# Fitting a nanobody to a DUF2147 protein

The surface this nanobody covers is a set of β-strands and neighbouring loops, mixing hydrophobic and charged side chains, on a DUF2147 domain-containing protein from Xanthomonadaceae. Nothing here is measured experimentally: structures and binding effects alike are computational predictions.

Target sequence: MKSASCLFGLLLLSVGGSAAAQQAPTCPTLPPAAGLEWKQLAGADYLSCKALTADGREVLGVMFTTRDPGLSLPRDRREEKGQLAEEDFYWYRPDLGGRELVNRRVAVIELGKKRYAQVWIDAGDNLELGSLQGLTQRLDMQPASLALGR

Starting nanobody: QVQLQESGGGLVQAGGSLRLSCATSTHLLDLGNMAWFRQAPGKEREFVAVLDTEYGMKDYANSVKNRFTISRDNAKNTVYLQMNSLKPEDTAVYYCAASNDGFFSTNERAYTNWGQGTQVTVSS

Numbering is sequential along each chain rather than following an antibody scheme. Each round makes replacements in the template, the best design so far, and is judged against it.

## CDR2 and CDR3 across the strands

Round 1. Statement: D59→I + F104→L + R109→A would impair recognition of the target. True?

Result: True, recognition is predicted to be much worse. In the template, CDR2's D59 forms a salt bridge with target K39, while in CDR3, F104 rests on target L41 and the R109 backbone hydrogen-bonds to target R99. Isoleucine cannot keep a salt bridge, and leucine offers no ring. The variant has no reliable pose, so the blame cannot be divided.

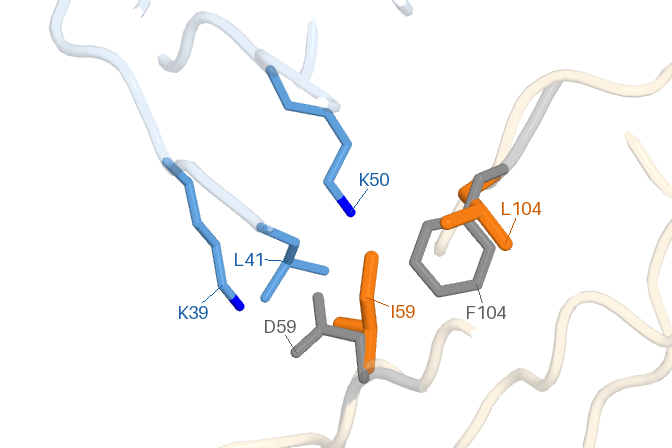
D59→I + F104→L laid onto the template's pose near target K39, L41 and K50, with old side chains gray, new ones orange and target residues blue. Here and below, any dashes link polar atoms that lie close in one sampled model; some don't hold up in repeat predictions, and the text doesn't count them.

Round 2. What does D101→F + F103→T do to binding?

Result: It greatly weakens predicted binding. Binder D101 only grazes the target, but F103 lies against target W120 on a strand. Exchanging that ring for a small polar group is a plausible cause, though the pair cannot be separated and the variant's placement is uncertain.

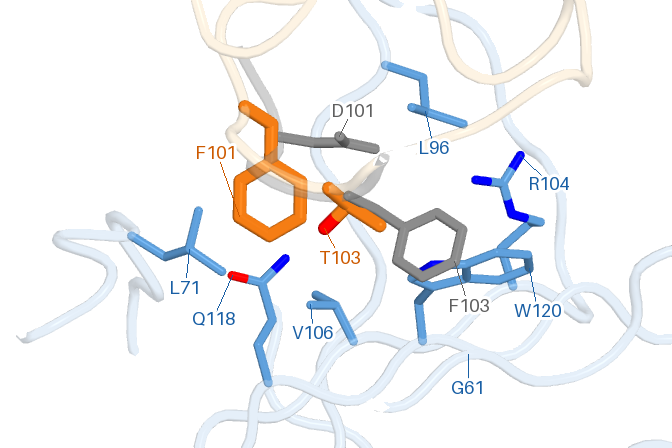
D101→F + F103→T laid onto the template's pose near target L71, R104 and W120.

Round 3. Would K58→R + F103→Y + F104→I hurt how this binder sticks to the target?

Result: Yes, it's predicted to hurt badly, and no dependable pose emerges. Binder K58 hardly reaches target L41, and arginine keeps its charge. Suspicion therefore falls on the rings meeting target W120 and L41: one gains a hydroxyl, and the other becomes a branched chain.

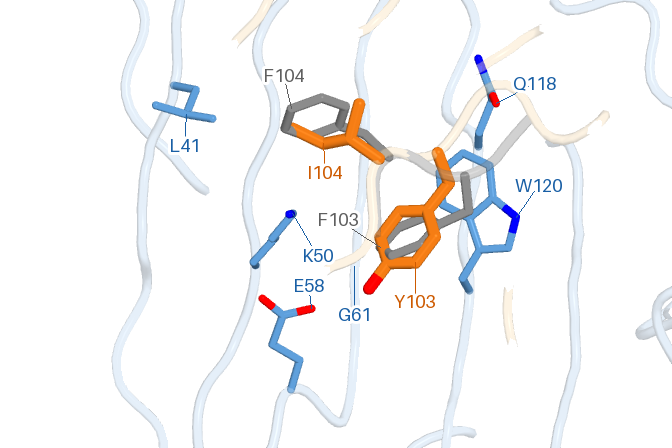
F103→Y + F104→I near target L41, K50 and W120.

Round 4. Statement: K58→G + D101→E would impair recognition. True?

Result: True, the predicted loss is large. Both binder residues are marginal contacts, and the variant cannot be placed with confidence, so the contacts offer no explanation.

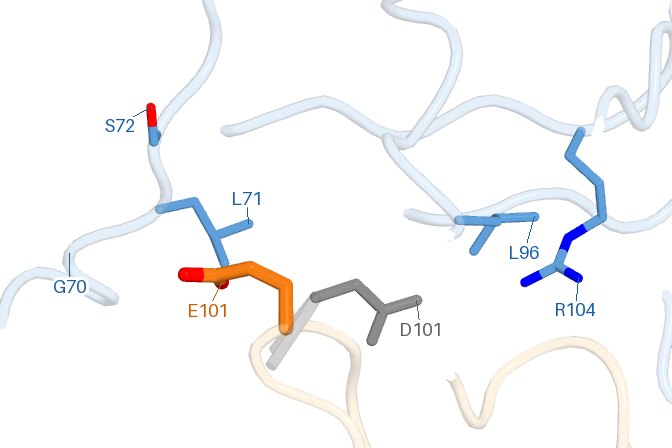
D101→E laid onto the template's pose near target L71, L96 and R104.

Round 5. What does F103→A do to binding?

Result: It sharply weakens predicted binding, leaving no trustworthy pose. Alanine removes the ring that meets target W120. This lone replacement suggests that the ring is an anchor, and that losing it could account for round 2.

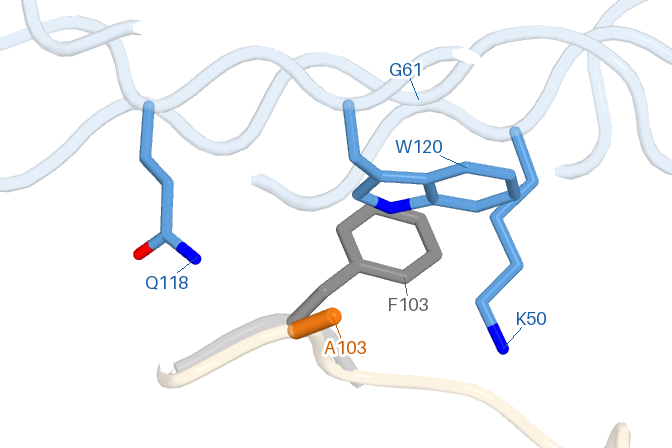
F103→A near target Q118 and W120.

Round 6. Would T106→S + R109→Q hurt how the binder sticks?

Result: Yes, it's expected to hurt a great deal. Binder T106 hydrogen-bonds to the target's loop residue E58 through side chain and backbone, while the R109 backbone bonds to target R99. Both replacements could in principle keep those bonds, and without a reliable pose the cause stays open.

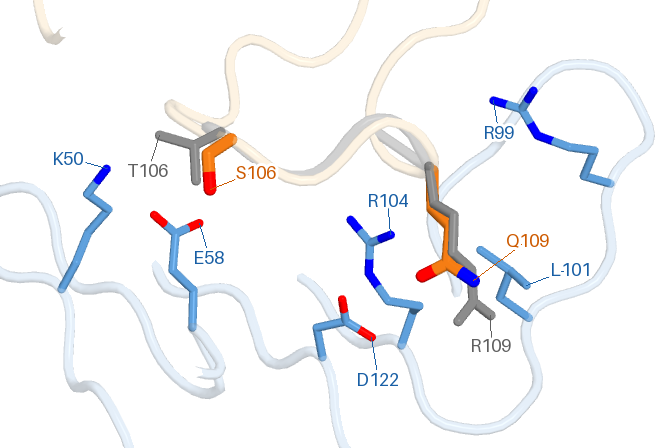
T106→S + R109→Q laid onto the template's pose near target E58, R99 and R104.

Round 7. Statement: F104→Y would impair recognition. True?

Result: Not true; predicted recognition stays about steady. The ring shifts from target L41 to K50, where it also makes a backbone hydrogen bond. Binder F103 gains contact with target M63, while binder M57 loses target S48 and M63. Gains and losses appear to cancel, and the starting design remains the template.

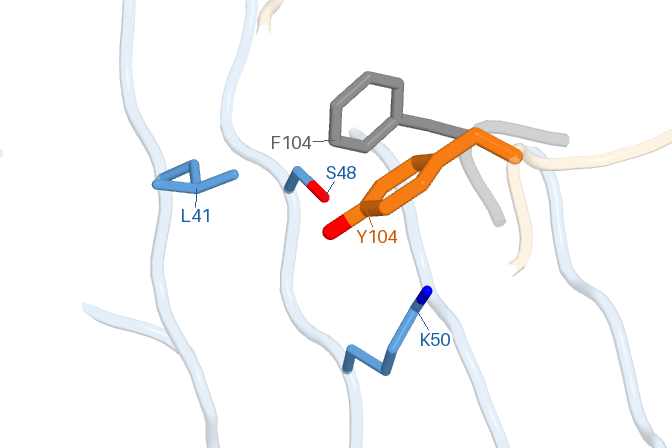
F104→Y near target L41, S48 and K50.

## CDR3 between target W120 and the R99 loop

Round 8. What does S105→T + N107→G + A110→F do to binding?

Result: It strengthens predicted binding, and this becomes the template. Binder A110 only skims target R104, whereas F110 nestles against target L96, R104, W120 and D122. T105 now meets target W120, and G107 stays peripheral. Binder F103 also reaches target L71 and V106, although binder D59 now sits near the like-charged target E58. Filling spare space with a ring seems helpful, but the credit belongs to the set.

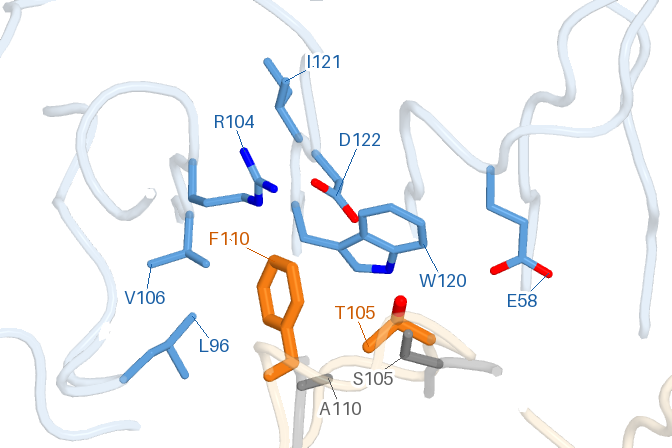
A110→F + S105→T near target L96, R104, W120 and D122.

Round 9. Would F103→P + T106→V + F110→L hurt how the binder sticks?

Result: Yes, it's predicted to hurt severely, with no credible pose. Proline removes the ring lying on target L71, V106, Q118, V119 and W120. Valine lacks the hydroxyl that bonds to target E58, and leucine replaces the ring beside target L96 and R104. Given round 5, the change at binder position 103 may be enough.

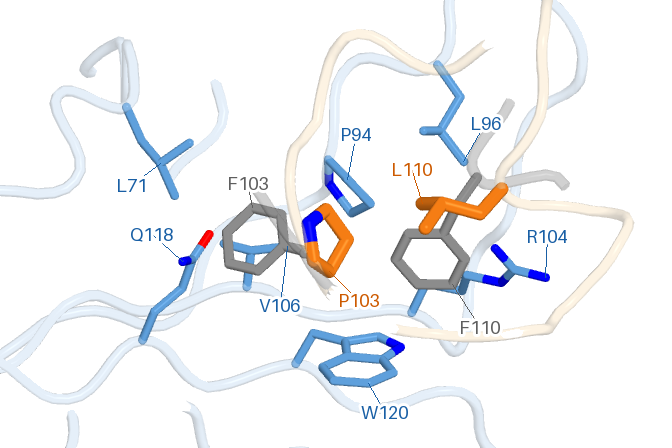
F103→P + F110→L near target L71, L96, R104 and W120.

Round 10. Statement: R109→N would impair recognition. True?

Result: Not true; recognition is predicted to improve, and the replacement is carried forward. In the template, binder R109 sits near target R104, positive against positive. Neutral asparagine hydrogen-bonds to target R99 and touches target L101, probably relieving repulsion while adding a polar link. The gain comes despite binder T106 losing its backbone bond to target E58. Alanine and glutamine also remove this charge, but rounds 1 and 6 mix them with other changes.

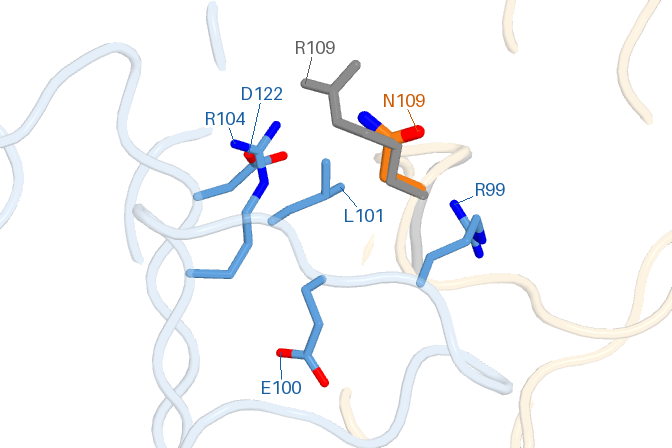
R109→N near target R99, L101 and R104.

Round 11. What does K58→T + T112→Q do to binding?

Result: It strengthens predicted binding, and both replacements join the template. Binder T112 leans on target L96 and G97; the longer glutamine keeps G97 and hydrogen-bonds to the backbone of target D95. Binder position 58 just brushes target L41 either way. The new bond is the likelier explanation, though neither replacement is tested alone.

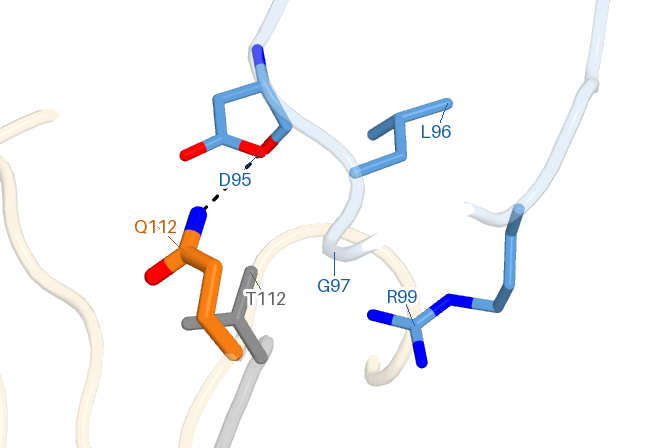
T112→Q near target D95, L96 and G97.

## CDR3 beside target L71, and the CDR2 flank

Round 12. Would D101→L + F104→P + Y111→F hurt how the binder sticks?

Result: Yes, it's predicted to hurt considerably. Binder F104 now lies against target L41 and K50, with a backbone hydrogen bond to target W120. Proline, lacking both an aromatic ring and a backbone NH, makes only a backbone bond to K50. Binder F111 loses the backbone bond to target R99, L101 remains marginal, and F103 slips off target L71 and V119. New contacts, including binder T105 bonding to target E58, apparently cannot compensate.

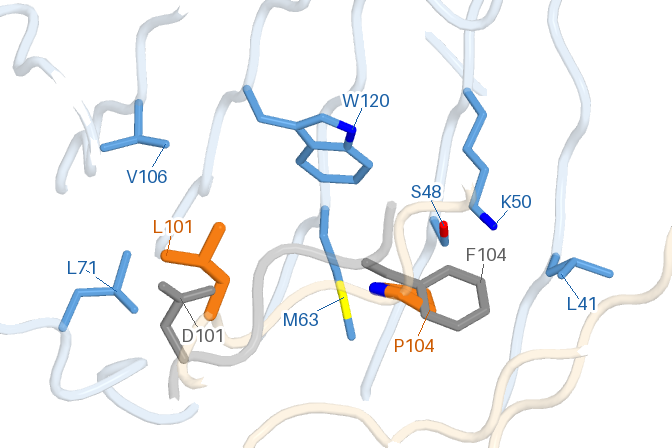
F104→P + D101→L near target L41, K50, L71 and W120.

Round 13. Statement: G102→D + F104→P + Y111→F would impair recognition. True?

Result: True, recognition is predicted to fall steeply, and no convincing pose remains. The replacements at 104 and 111 recur from round 12, where their usual links to target W120 and R99 disappear. Aspartate also adds bulk and charge where binder G102 skirts target L71 and Q118. Any of these could contribute.

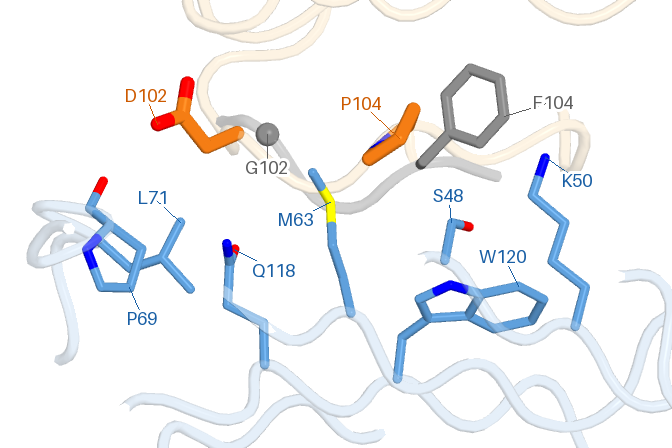
F104→P + G102→D near target K50, L71, Q118 and W120.

Round 14. What does G102→P + E108→L + F110→L do to binding?

Result: It markedly weakens predicted binding. Binder P102 touches target L71, while L108 trades a faint contact with target R99 for no stable partner. Binder L110 keeps target L96 and R104 and adds L101, but loses P94 and D122. Although binder D101 gains a salt bridge to target R104, the links from binder F103 to V119, T105 to W120 and Q112 to D95 vanish. Such scattered losses suggest that CDR3 shifts.

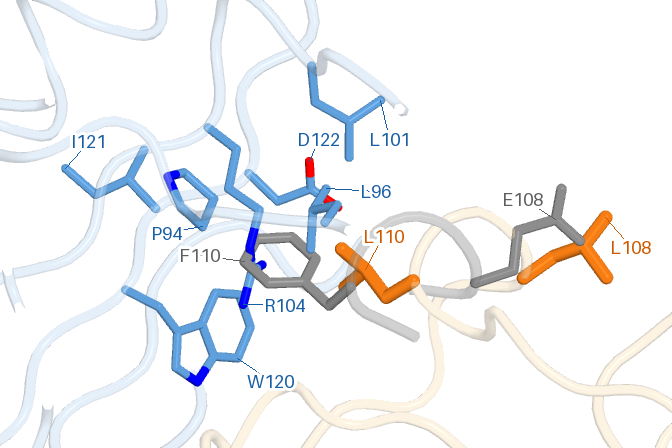
F110→L + E108→L near target P94, L96, R104 and D122.

Round 15. Would M57→I + N109→M hurt how the binder sticks?

Result: Yes, it's expected to hurt substantially. In CDR2, isoleucine keeps methionine's contacts with target L41, Y46 and M63. Binder M109 touches target R99 and L101 but loses asparagine's hydrogen bonds to R99. Binder F103 gains target L73 and V108, while F104 leaves target L41. The missing bonds are the likelier cause, though I57 is not cleared.

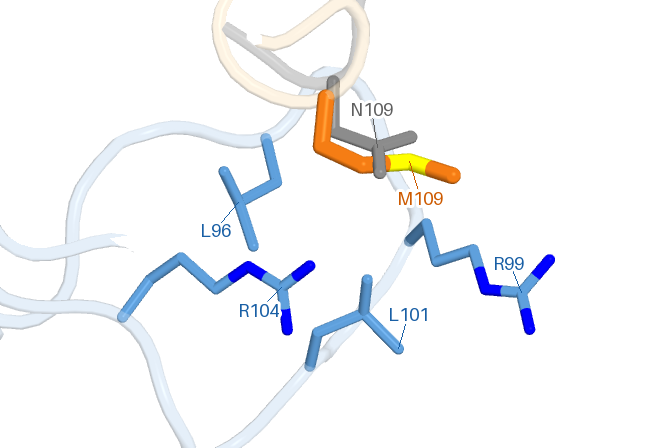
N109→M near target R99, L101 and R104.

Round 16. Statement: E54→G + F104→L would impair recognition. True?

Result: True, the predicted impairment is large. Glycine removes the salt bridge from CDR2's E54 to target R67. Binder L104 makes a backbone bond to target K50 but loses the ring's packing against L41 and K50, along with the backbone bond to W120. Both losses probably count, despite binder F110 gaining contact with target W120.

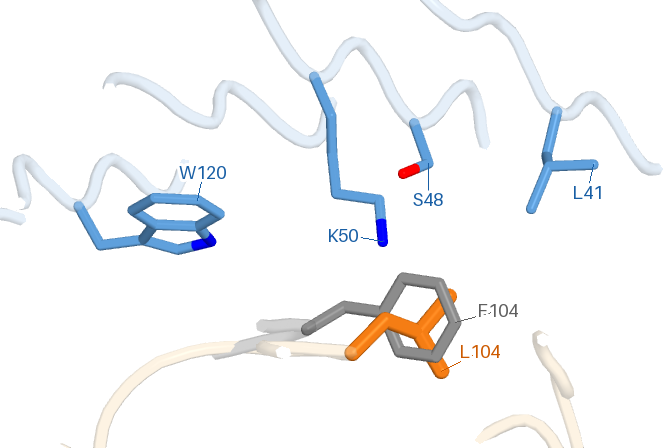
F104→L near target L41, K50 and W120.

Round 17. What does G102→D do to binding?

Result: It greatly weakens predicted binding. Aspartate presses against target L71, which glycine only grazes, and binder Q112 gains contact with target L96. No lost contact explains the drop. A charge beside leucine may be costly, or CDR3 may need glycine's flexibility, which would also fit proline's showing in round 14. This replacement alone could explain round 13.

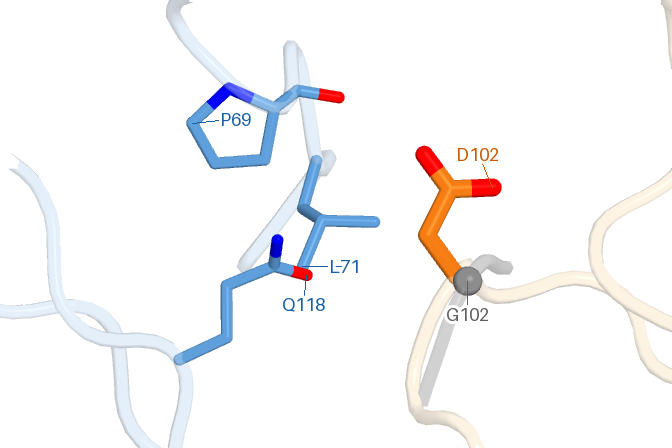
G102→D near target P69, L71 and Q118.

## What this target wants from a binder

The best design is the round 11 template, carrying K58→T + S105→T + N107→G + R109→N + A110→F + T112→Q. Its modelled interface is confident, and it is predicted to bind far better than the start.

Final nanobody: QVQLQESGGGLVQAGGSLRLSCATSTHLLDLGNMAWFRQAPGKEREFVAVLDTEYGMTDYANSVKNRFTISRDNAKNTVYLQMNSLKPEDTAVYYCAASNDGFFTTGENFYQNWGQGTQVTVSS

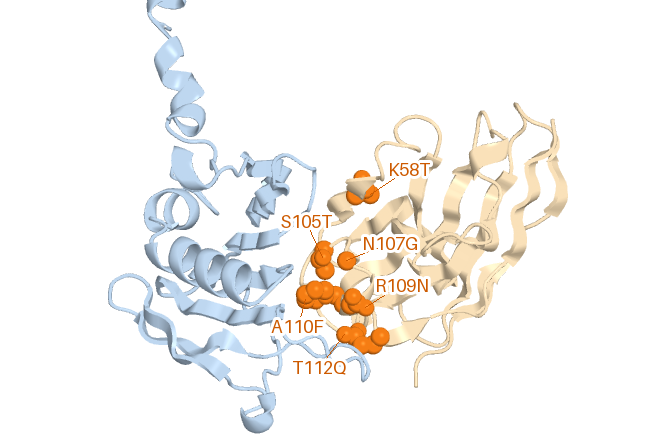
The whole final complex, with the target pale blue, the binder pale orange and side chains that differ from the start as orange spheres.

The predictions favor aromatic side chains in CDR3: F103 against target W120 and L71, F104 beside target L41 and K50, and F110 among target P94, L96, R104 and D122. The evidence is most direct for F103. Tyrosine is tolerated at binder position 104 in the starting design.

Around these rings, they favor neutral polar residues: T106 bonding to target E58, N109 to target R99 and Q112 to the target D95 backbone. Binder T105 touches target W120, and the Y111 backbone also holds target R99.

In CDR2, the favored design keeps Y55 and M57 on the patch around target Y46 and M63. Acidic E54 pairs with target R67, and D59 with target K39 and K50. None of these is tested alone.

The predictions argue against removing the F103 ring, placing a positive charge at binder position 109, or replacing G102 with aspartate. Proline in CDR3 and aliphatic replacements for F104 or F110 also fare poorly, though only in combinations. As G102 shows, a residue with little target contact is not necessarily free to change.